User: The target is a thioredoxin-like fold domain-containing protein from the bacterial candidate phyla.

Target sequence: MKIQVLGSGCPTCQKLHEVVLKAAKELNLEKQVEYLSGPEGVTKIVELGAMSSPVLAIDDQIVITGFNGDVEKIKSLISGKTKKAGSKYSDDCEYNQESLKVKICSCGENC

Starting minibinder: SMKMRIIFKTKATLKILAGEYQGDDADDFKKEAKDLMDKADDMSAKDAIKGAEDLADKYGQAELAKLPLDKAKKEA

Folding the sequences together gives this model.
């Protein structure tokens, strides 16, 4: 299981990282948390198909875009992903793949 | 198409950089980024990437923009 906080390194990105660390620590998953910042963070966000920072991604799936300080929500998302990784909703977002290679799919947004 | 994926990556890079930019001229950067994003669909992939690089450099964001835009260039 991979919990990634992605961002450019701005203060908001750092705040999200702290909240995610707290949530993961309460689930005994703190070691699964990775912080990607700078050009690498921006690149990963774009590759996952998002257009905003920061991003919380679990197993390469976007679960949050923008800052969220709700530790209980983040714990629920981490626990839900462990239980439902690869759920029926996560990857079926675009119908025009044959004529267009662009995937604008993030969890809960384009489904 | 490959062009649409490249344009998406260029737009996403611009939007991320403009959204996080904290300078006194942040509103100017966001406006210029939006204007470029609106035009990008009518531009070649090469021109869109060049425009994004120039804009990022203008606002001191060249370091953050380099890797994502270099990856977009390799696909062009």
């Amino acid at each position: 299981m991979k919990i990634q906080v992605l961002g450019s390194g701005c203060p908001t990105c750092q705040k999200l990282h702290e909240v995610v660390l707290k949530a993961a620590k309460e689930l005994n998953l703190e070691k699964q948390v990775e912080y990607l910042s700078g050009p690498e963070g921006v690149t990963k966000i774009v590759e996952l198909g998002a257009m905003s920072s920061p991003v919380l991604a679990i197993d390469d799936q976007i679960v949050i875009t923008g800052f969220n300080g709700d530790v209980e929500k983040i714990k629920s998302l981490i626990s839900g992903k462990t239980k439902k990784a690869g759920s029926k909703y996560s990857d079926d977002c675009e119908y025009n793949q044959e004529s267009l290679k662009v995937k604008i799919c993030s969890c809960g947004e384009n489904c | 198409s490959m062009k649409m994926r490249i344009i998406f990556k260029t737009k996403a890079t611009l939007k991320i950089l403009a959204g996080e930019y904290q300078g006194d001229d942040a509103d100017d950067f966001k406006k210029e980024a939006k204007d470029l994003m609106d035009k990008a669909d009518d531009m070649s992939a090469k021109d869109a990437i060049k425009g994004a690089e120039d804009l990022a450099d203008k606002y001191g964001q060249a370091e953050l923009a380099k890797l994502p835009l270099d990856k977009a260039k390799k696909e062009a």

Model: All structures and effects here are computed rather than measured, and rest on how a structure prediction model rates the interface.

User: In the first round, what does Met4→Lys + Phe8→Arg do to the binder?

Model: It ranks about level with the starting design, which remains the template. Position 4, in helix 1, has no lasting target contact either way. Phe8 lies against the target's Gly49 and Met51, and arginine gives that up, so this packing appears dispensable.

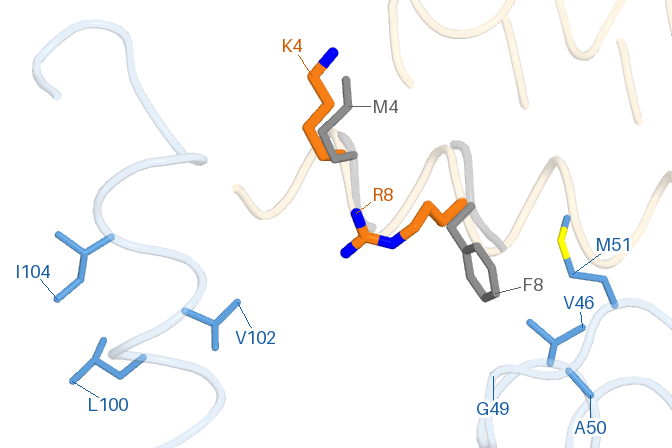
Met4→Lys + Phe8→Arg near the target's Gly49 and Met51, with old side chains gray, new ones orange and target residues blue. Here and below, any dashes link polar atoms that lie close in one sampled model; the text goes by what most predictions agree on, which may be fewer bonds.

User: What about Thr13→Ile + Lys15→Asp + Leu67→His + Lys71→Arg?

Model: This scores below the template. In helix 4, Leu67 covers the target's Pro39, Glu40 and Thr43, while histidine keeps only Thr43, adding a hydrogen bond to it. Asp15 loses most of lysine's contact with target Met51. Arg71 preserves the salt bridge to target Glu47, and position 13 still just grazes the target, so the lost packing is the likelier cost.

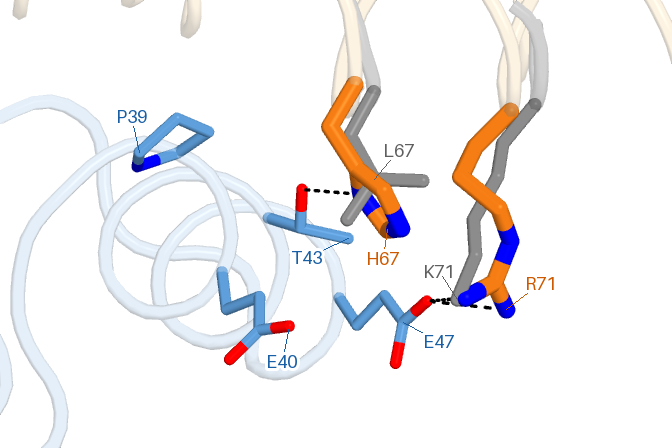
Leu67→His + Lys71→Arg beside the target's Pro39, Glu40, Thr43 and Glu47.

User: And Lys9→Leu + Ala12→Trp + Ile16→Val + Pro68→Tyr?

Model: It ranks far worse, with no reliable binding arrangement predicted. In the template, Ala12 sits against the target's Val46 and Met51, Ile16 against Val42, Ile45, Met51 and Ser52, Pro68 against Val42 and Thr43, and Lys9 against Val46. Large rings may crowd this mostly nonpolar patch, though no single substitution can be blamed.

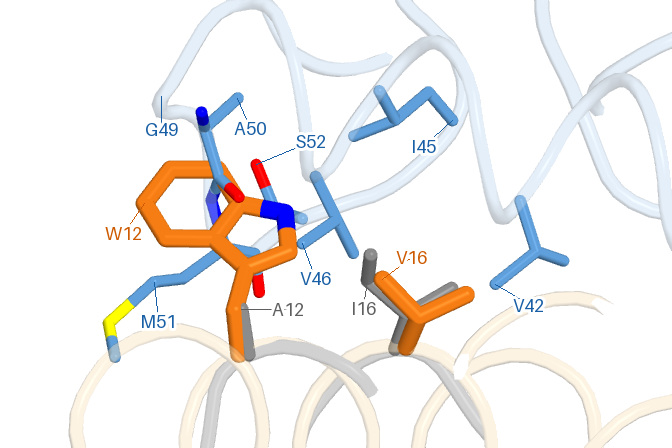
Ala12→Trp + Ile16→Val overlaid on the template's pose, near the target's Val42, Ile45, Val46 and Met51.

User: How does Thr10→Val + Glu20→Asp fare?

Model: It is a better predicted binder and becomes the template. Position 10 stays off the interface. Like glutamate, Asp20 hydrogen-bonds to the target's Ser8 and Ser53 and touches Cys10, but its packing moves from Ser53 to Ser8, which binder Leu64 stops touching. The shorter acid may hold those bonds with less flexibility, although Val10 could also contribute.

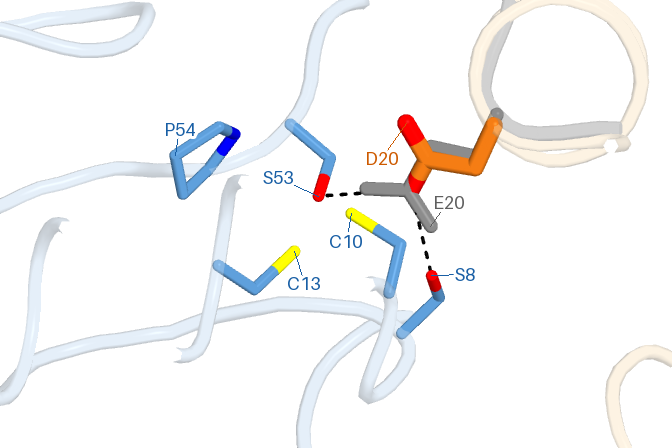
Glu20→Asp among the target's Ser8, Cys10, Cys13 and Ser53.

User: What comes of Ala12→Ile + Lys15→Glu + Leu67→Ile + Pro68→Phe?

Model: The predicted effect is strongly negative, and the binder's placement becomes uncertain. Ala12 and Pro68 are compact residues lying directly against the target, so enlarging both may push the helices away. Changes to Lys15 and Leu67, which meet target Met51 and the Pro39 region respectively, could add to that.

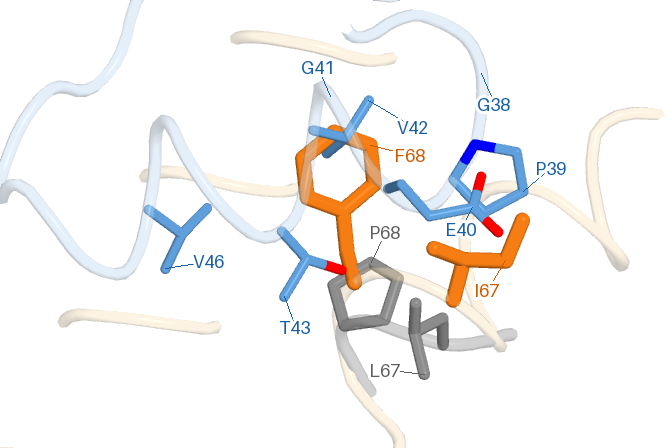
Leu67→Ile + Pro68→Phe overlaid on the template's pose, by the target's Pro39, Glu40, Val42 and Thr43.

User: Next is Met4→Lys + Phe8→Lys + Thr13→Ile + Asp20→Glu.

Model: That ranks worse than the template. Lys8 only brushes target Met51, where phenylalanine packs, and positions 4 and 13 remain peripheral. Glu20 reaches the same partners as aspartate, so the contacts offer little explanation. Since replacing Met4 and Phe8 is neutral in the first round, the result fits a preference for Asp20 without proving it.

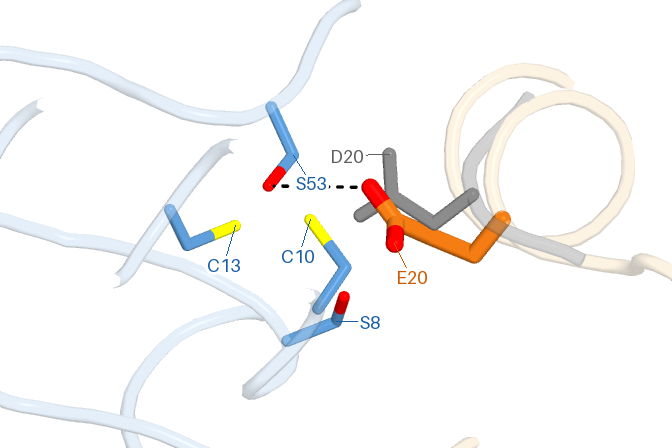
Asp20→Glu beside the target's Ser8, Cys10 and Ser53.

User: What does Ile16→Lys + Glu63→Arg do?

Model: It scores far below the template, and the model finds no convincing complex. Glu63 hardly reaches target Pro39, whereas Ile16 nestles among the target's Val42, Ile45 and Met51. Burying a charge among those greasy side chains is the more plausible problem.

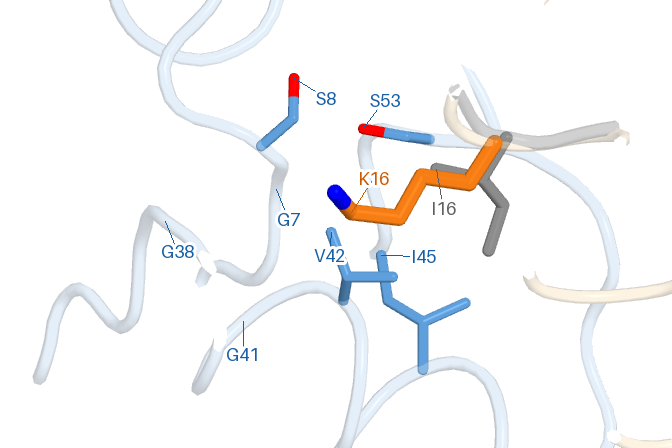
Ile16→Lys overlaid on the template's pose, near the target's Val42, Ile45 and Ser53.

User: And Lys11→Arg + Asp20→Ser + Leu64→Phe + Lys71→Phe?

Model: This is a much poorer predicted binder. Ser20 keeps the hydrogen bond to target Ser8 but loses Ser53 and Cys10. Phe71 still rests on target Thr43 but cannot form a salt bridge with Glu47. Phe64 retains leucine's contacts with target Gly38 and Pro39, and position 11 stays marginal, which points toward the missing polar links.

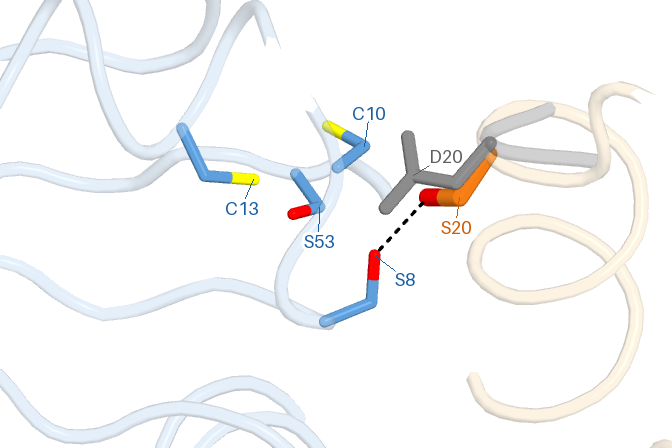
Asp20→Ser with the target's Ser8, Cys10 and Ser53.

User: How about Lys9→Leu + Pro68→Lys?

Model: The pair ranks far worse, leaving no trustworthy pose. Leucine should be chemically compatible with target Val46, the partner of Lys9. A long, charged side chain seems less suited to Pro68's place against target Val42 and Thr43, but the two effects cannot be separated.

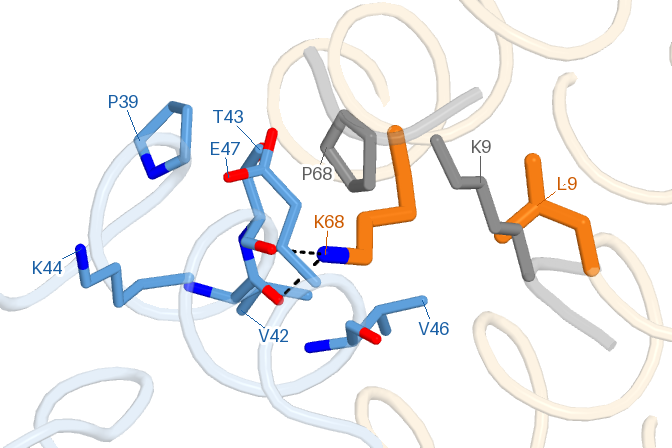
Lys9→Leu + Pro68→Lys near the target's Val42, Thr43 and Val46.

User: What happens with Arg5→Met + Leu17→Ile + Lys30→Arg + Ala45→Val?

Model: The predicted effect is positive, making this the new template. None of the new residues, spread over helices 1 to 3, touches the target consistently, and Leu17's faint contact with target Val42 disappears. Binder Leu64 now packs against Val42, but that also happens in variants that rank worse. The contacts leave this gain unexplained.

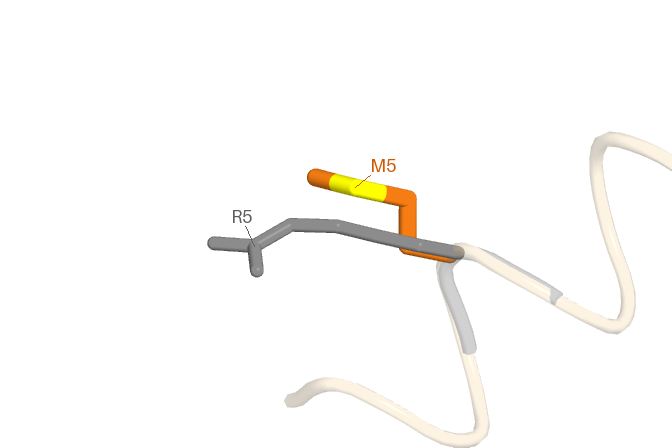
Arg5→Met, with the earlier binder overlaid on the new pose and no target residue close enough to draw.

User: What about Lys11→Ile + Ile16→Gln + Glu63→Tyr + Leu67→Asp?

Model: It scores far below the template, and the binder shifts on the target. Ile11 gains packing on target Met51 and Tyr63 on Pro39. However, Gln16 loses Met51, and Asp67 lets go of Pro39 and Glu40, scarcely reaching Thr43. Gains at the rim apparently cannot offset making central hydrophobic residues polar, and Asp67 may also be repelled by Glu40.

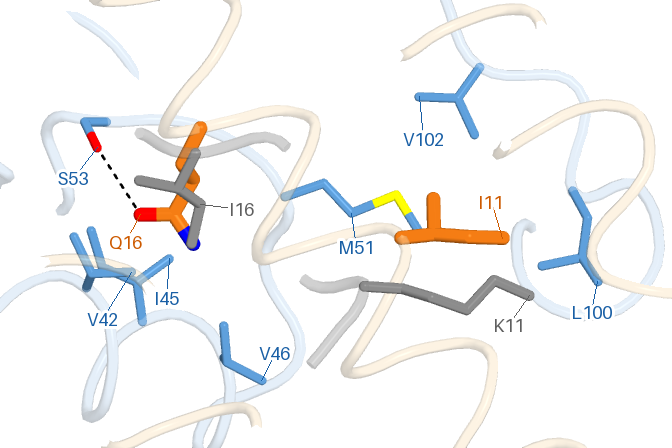
Lys11→Ile + Ile16→Gln near the target's Val42, Ile45 and Met51.

User: And Asp20→Gln + Pro68→Lys?

Model: It ranks far worse, with no dependable docking predicted. Glutamine replaces the acid that bonds to the target's Ser8 and Ser53 with a longer, neutral group. Lys68 also appears in an earlier variant that loses its pose, so glutamine's own share is unclear.

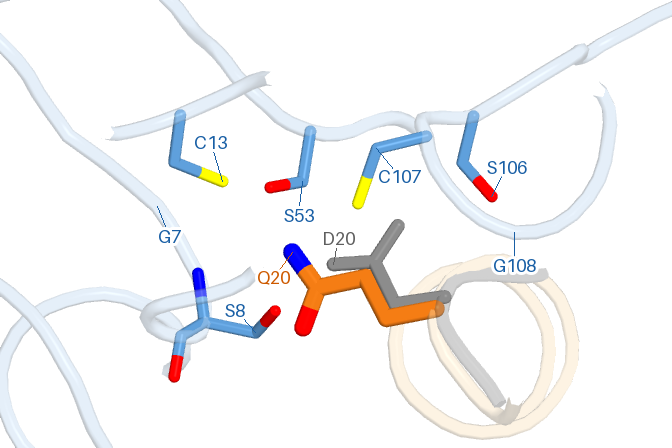
Asp20→Gln overlaid on the template's pose, by the target's Ser8, Cys13 and Ser53.

User: What is the effect of Leu64→His + Leu67→Ile?

Model: The predicted effect is strongly negative. Leu64 spans the target's Ser8, Gly38, Pro39 and Val42, while the more polar histidine retains only Gly38. Ile67 holds target Pro39 and Thr43 but drops Glu40. Leucine's greasy, forked tip seems to cover this surface more fully.

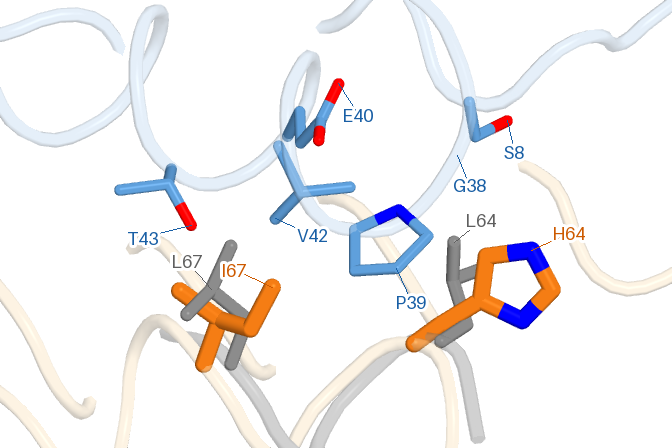
Leu64→His + Leu67→Ile against the target's Gly38, Pro39, Glu40, Val42 and Thr43.

User: How does Ala12→Glu + Pro68→Gly do?

Model: It is a far poorer predicted binder, without a credible pose. Glutamate brings bulk and charge to where alanine meets the target's Val46 and Met51. Glycine removes the side chain that meets target Val42 and Thr43 and may loosen helix 4. Either could account for the drop.

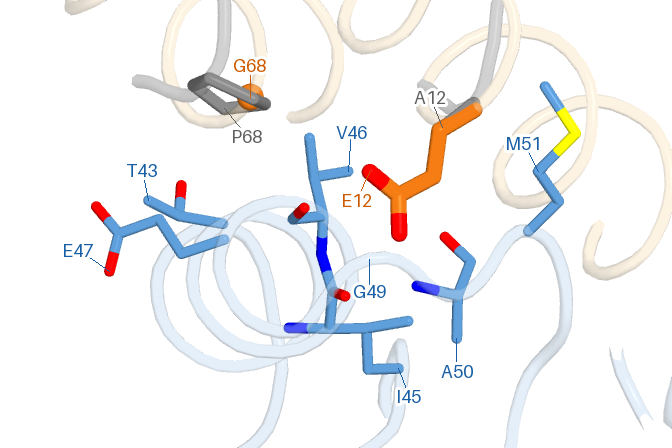
Ala12→Glu + Pro68→Gly overlaid on the template's pose, near the target's Thr43, Val46 and Met51.

User: What about Gln22→His + Glu63→Tyr?

Model: The ranking is essentially unchanged, and the template stays. Gln22, in a loop, skims target Pro11, and histidine loses that touch. Tyr63 is as marginal to target Pro39 as glutamate, while binder Leu64 slips off Val42. Both substituted positions look like tolerant edges.

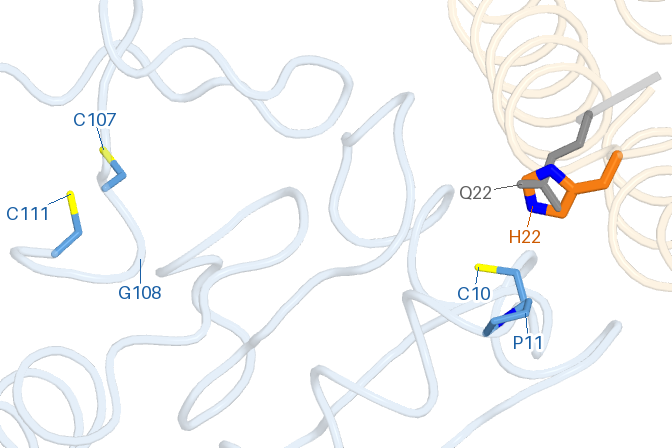
Gln22→His near the target's Cys10 and Pro11.

User: And Pro68→Val + Ala72→Leu?

Model: This scores above the template and replaces it. Val68 keeps packing on target Thr43, trades Val42 for Val46, and adds a backbone hydrogen bond to Thr43. Unlike proline, valine has a backbone NH. So do tyrosine, phenylalanine, lysine and glycine, whose variants rank far worse, so a compact nonpolar side chain probably matters too. Leu72 makes no lasting target contact, though an indirect contribution is possible.

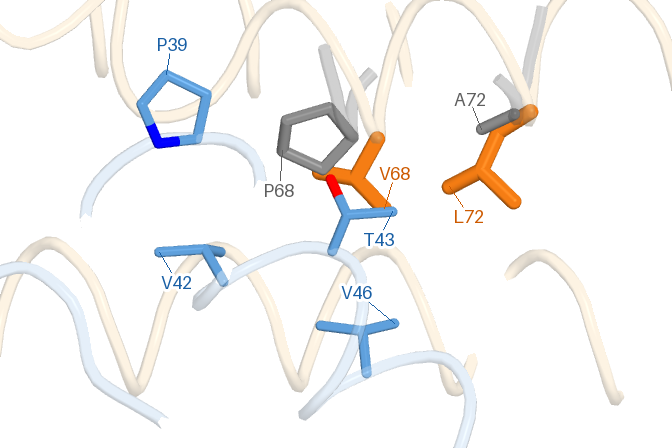
Pro68→Val + Ala72→Leu by the target's Val42, Thr43 and Val46.

User: What does Ala12→Gln + Ile16→Met + Asp20→Ser + Leu64→Ile give?

Model: It ranks far worse, and the complex is no longer predicted with confidence. Gln12 puts a larger polar group by target Val46, and Ser20 shortens the link to the target's serines. Met16 and Ile64 stay hydrophobic but reshape the residues that meet target Val42. With so much altered, the cause stays open.

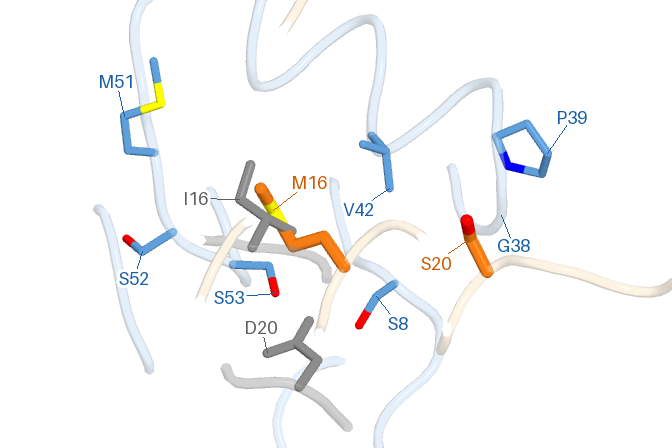
Ile16→Met + Asp20→Ser near the target's Ser8, Val42, Met51 and Ser53.

User: And Asp20→Ala + Leu67→Thr?

Model: It scores below the template. Alanine cannot make aspartate's hydrogen bonds to the target's Ser8 and Ser53, and Thr67 keeps Thr43 but loses Pro39 and Glu40. Binder Lys15 picks up packing on target Met51, apparently too little to compensate.

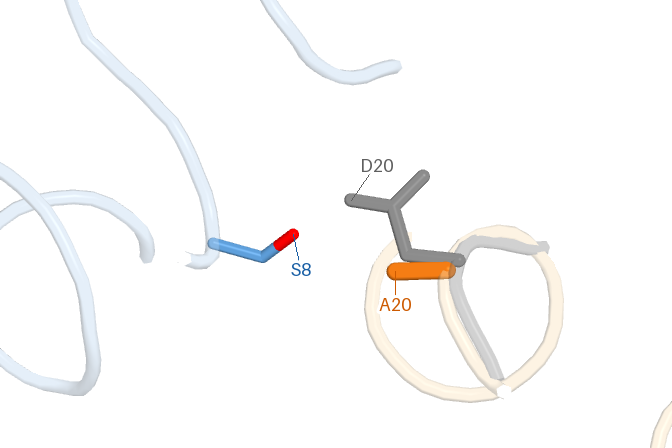
Asp20→Ala beside the target's Ser8, with the earlier binder overlaid on the new pose.

User: Which design is best overall?

Model: The template carrying Arg5→Met + Thr10→Val + Leu17→Ile + Glu20→Asp + Lys30→Arg + Ala45→Val + Pro68→Val + Ala72→Leu ranks far better than the start, with a confidently predicted interface.

Final sequence: SMKMMIIFKVKATLKIIAGDYQGDDADDFRKEAKDLMDKADDMSVKDAIKGAEDLADKYGQAELAKLVLDKLKKEA

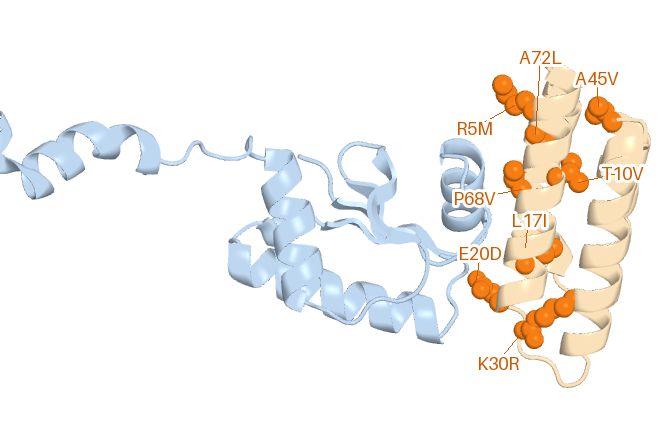
The final complex, with the target pale blue, the binder pale orange and side chains that differ from the start as orange spheres.

User: So what does this target want from a binder?

Model: The predictions favor close nonpolar packing from helices 1 and 4, flanked by polar anchors, although every round combines substitutions, so individual preferences are inferred.

In helix 1, they favor a small Ala12 against the target's Val46 and Met51, and a hydrophobic Ile16 against Val42, Ile45 and Met51. A short acid, Asp20, bonds to the target's Ser8 and Ser53. In helix 4, they favor Leu64 and Leu67 around target Pro39, a compact Val68 against Thr43 and Val46, and a positive charge at 71 to pair with Glu47.

Binder positions 4, 8, 22 and 63 look more forgiving. The changes to avoid are bulk or charge at 12 and 68, glycine at 68, polar residues at 16, 64 and 67, and loss of the acid at 20. Even conservative hydrophobic swaps at 16, 64 and 67 appear only in poorer predicted binders.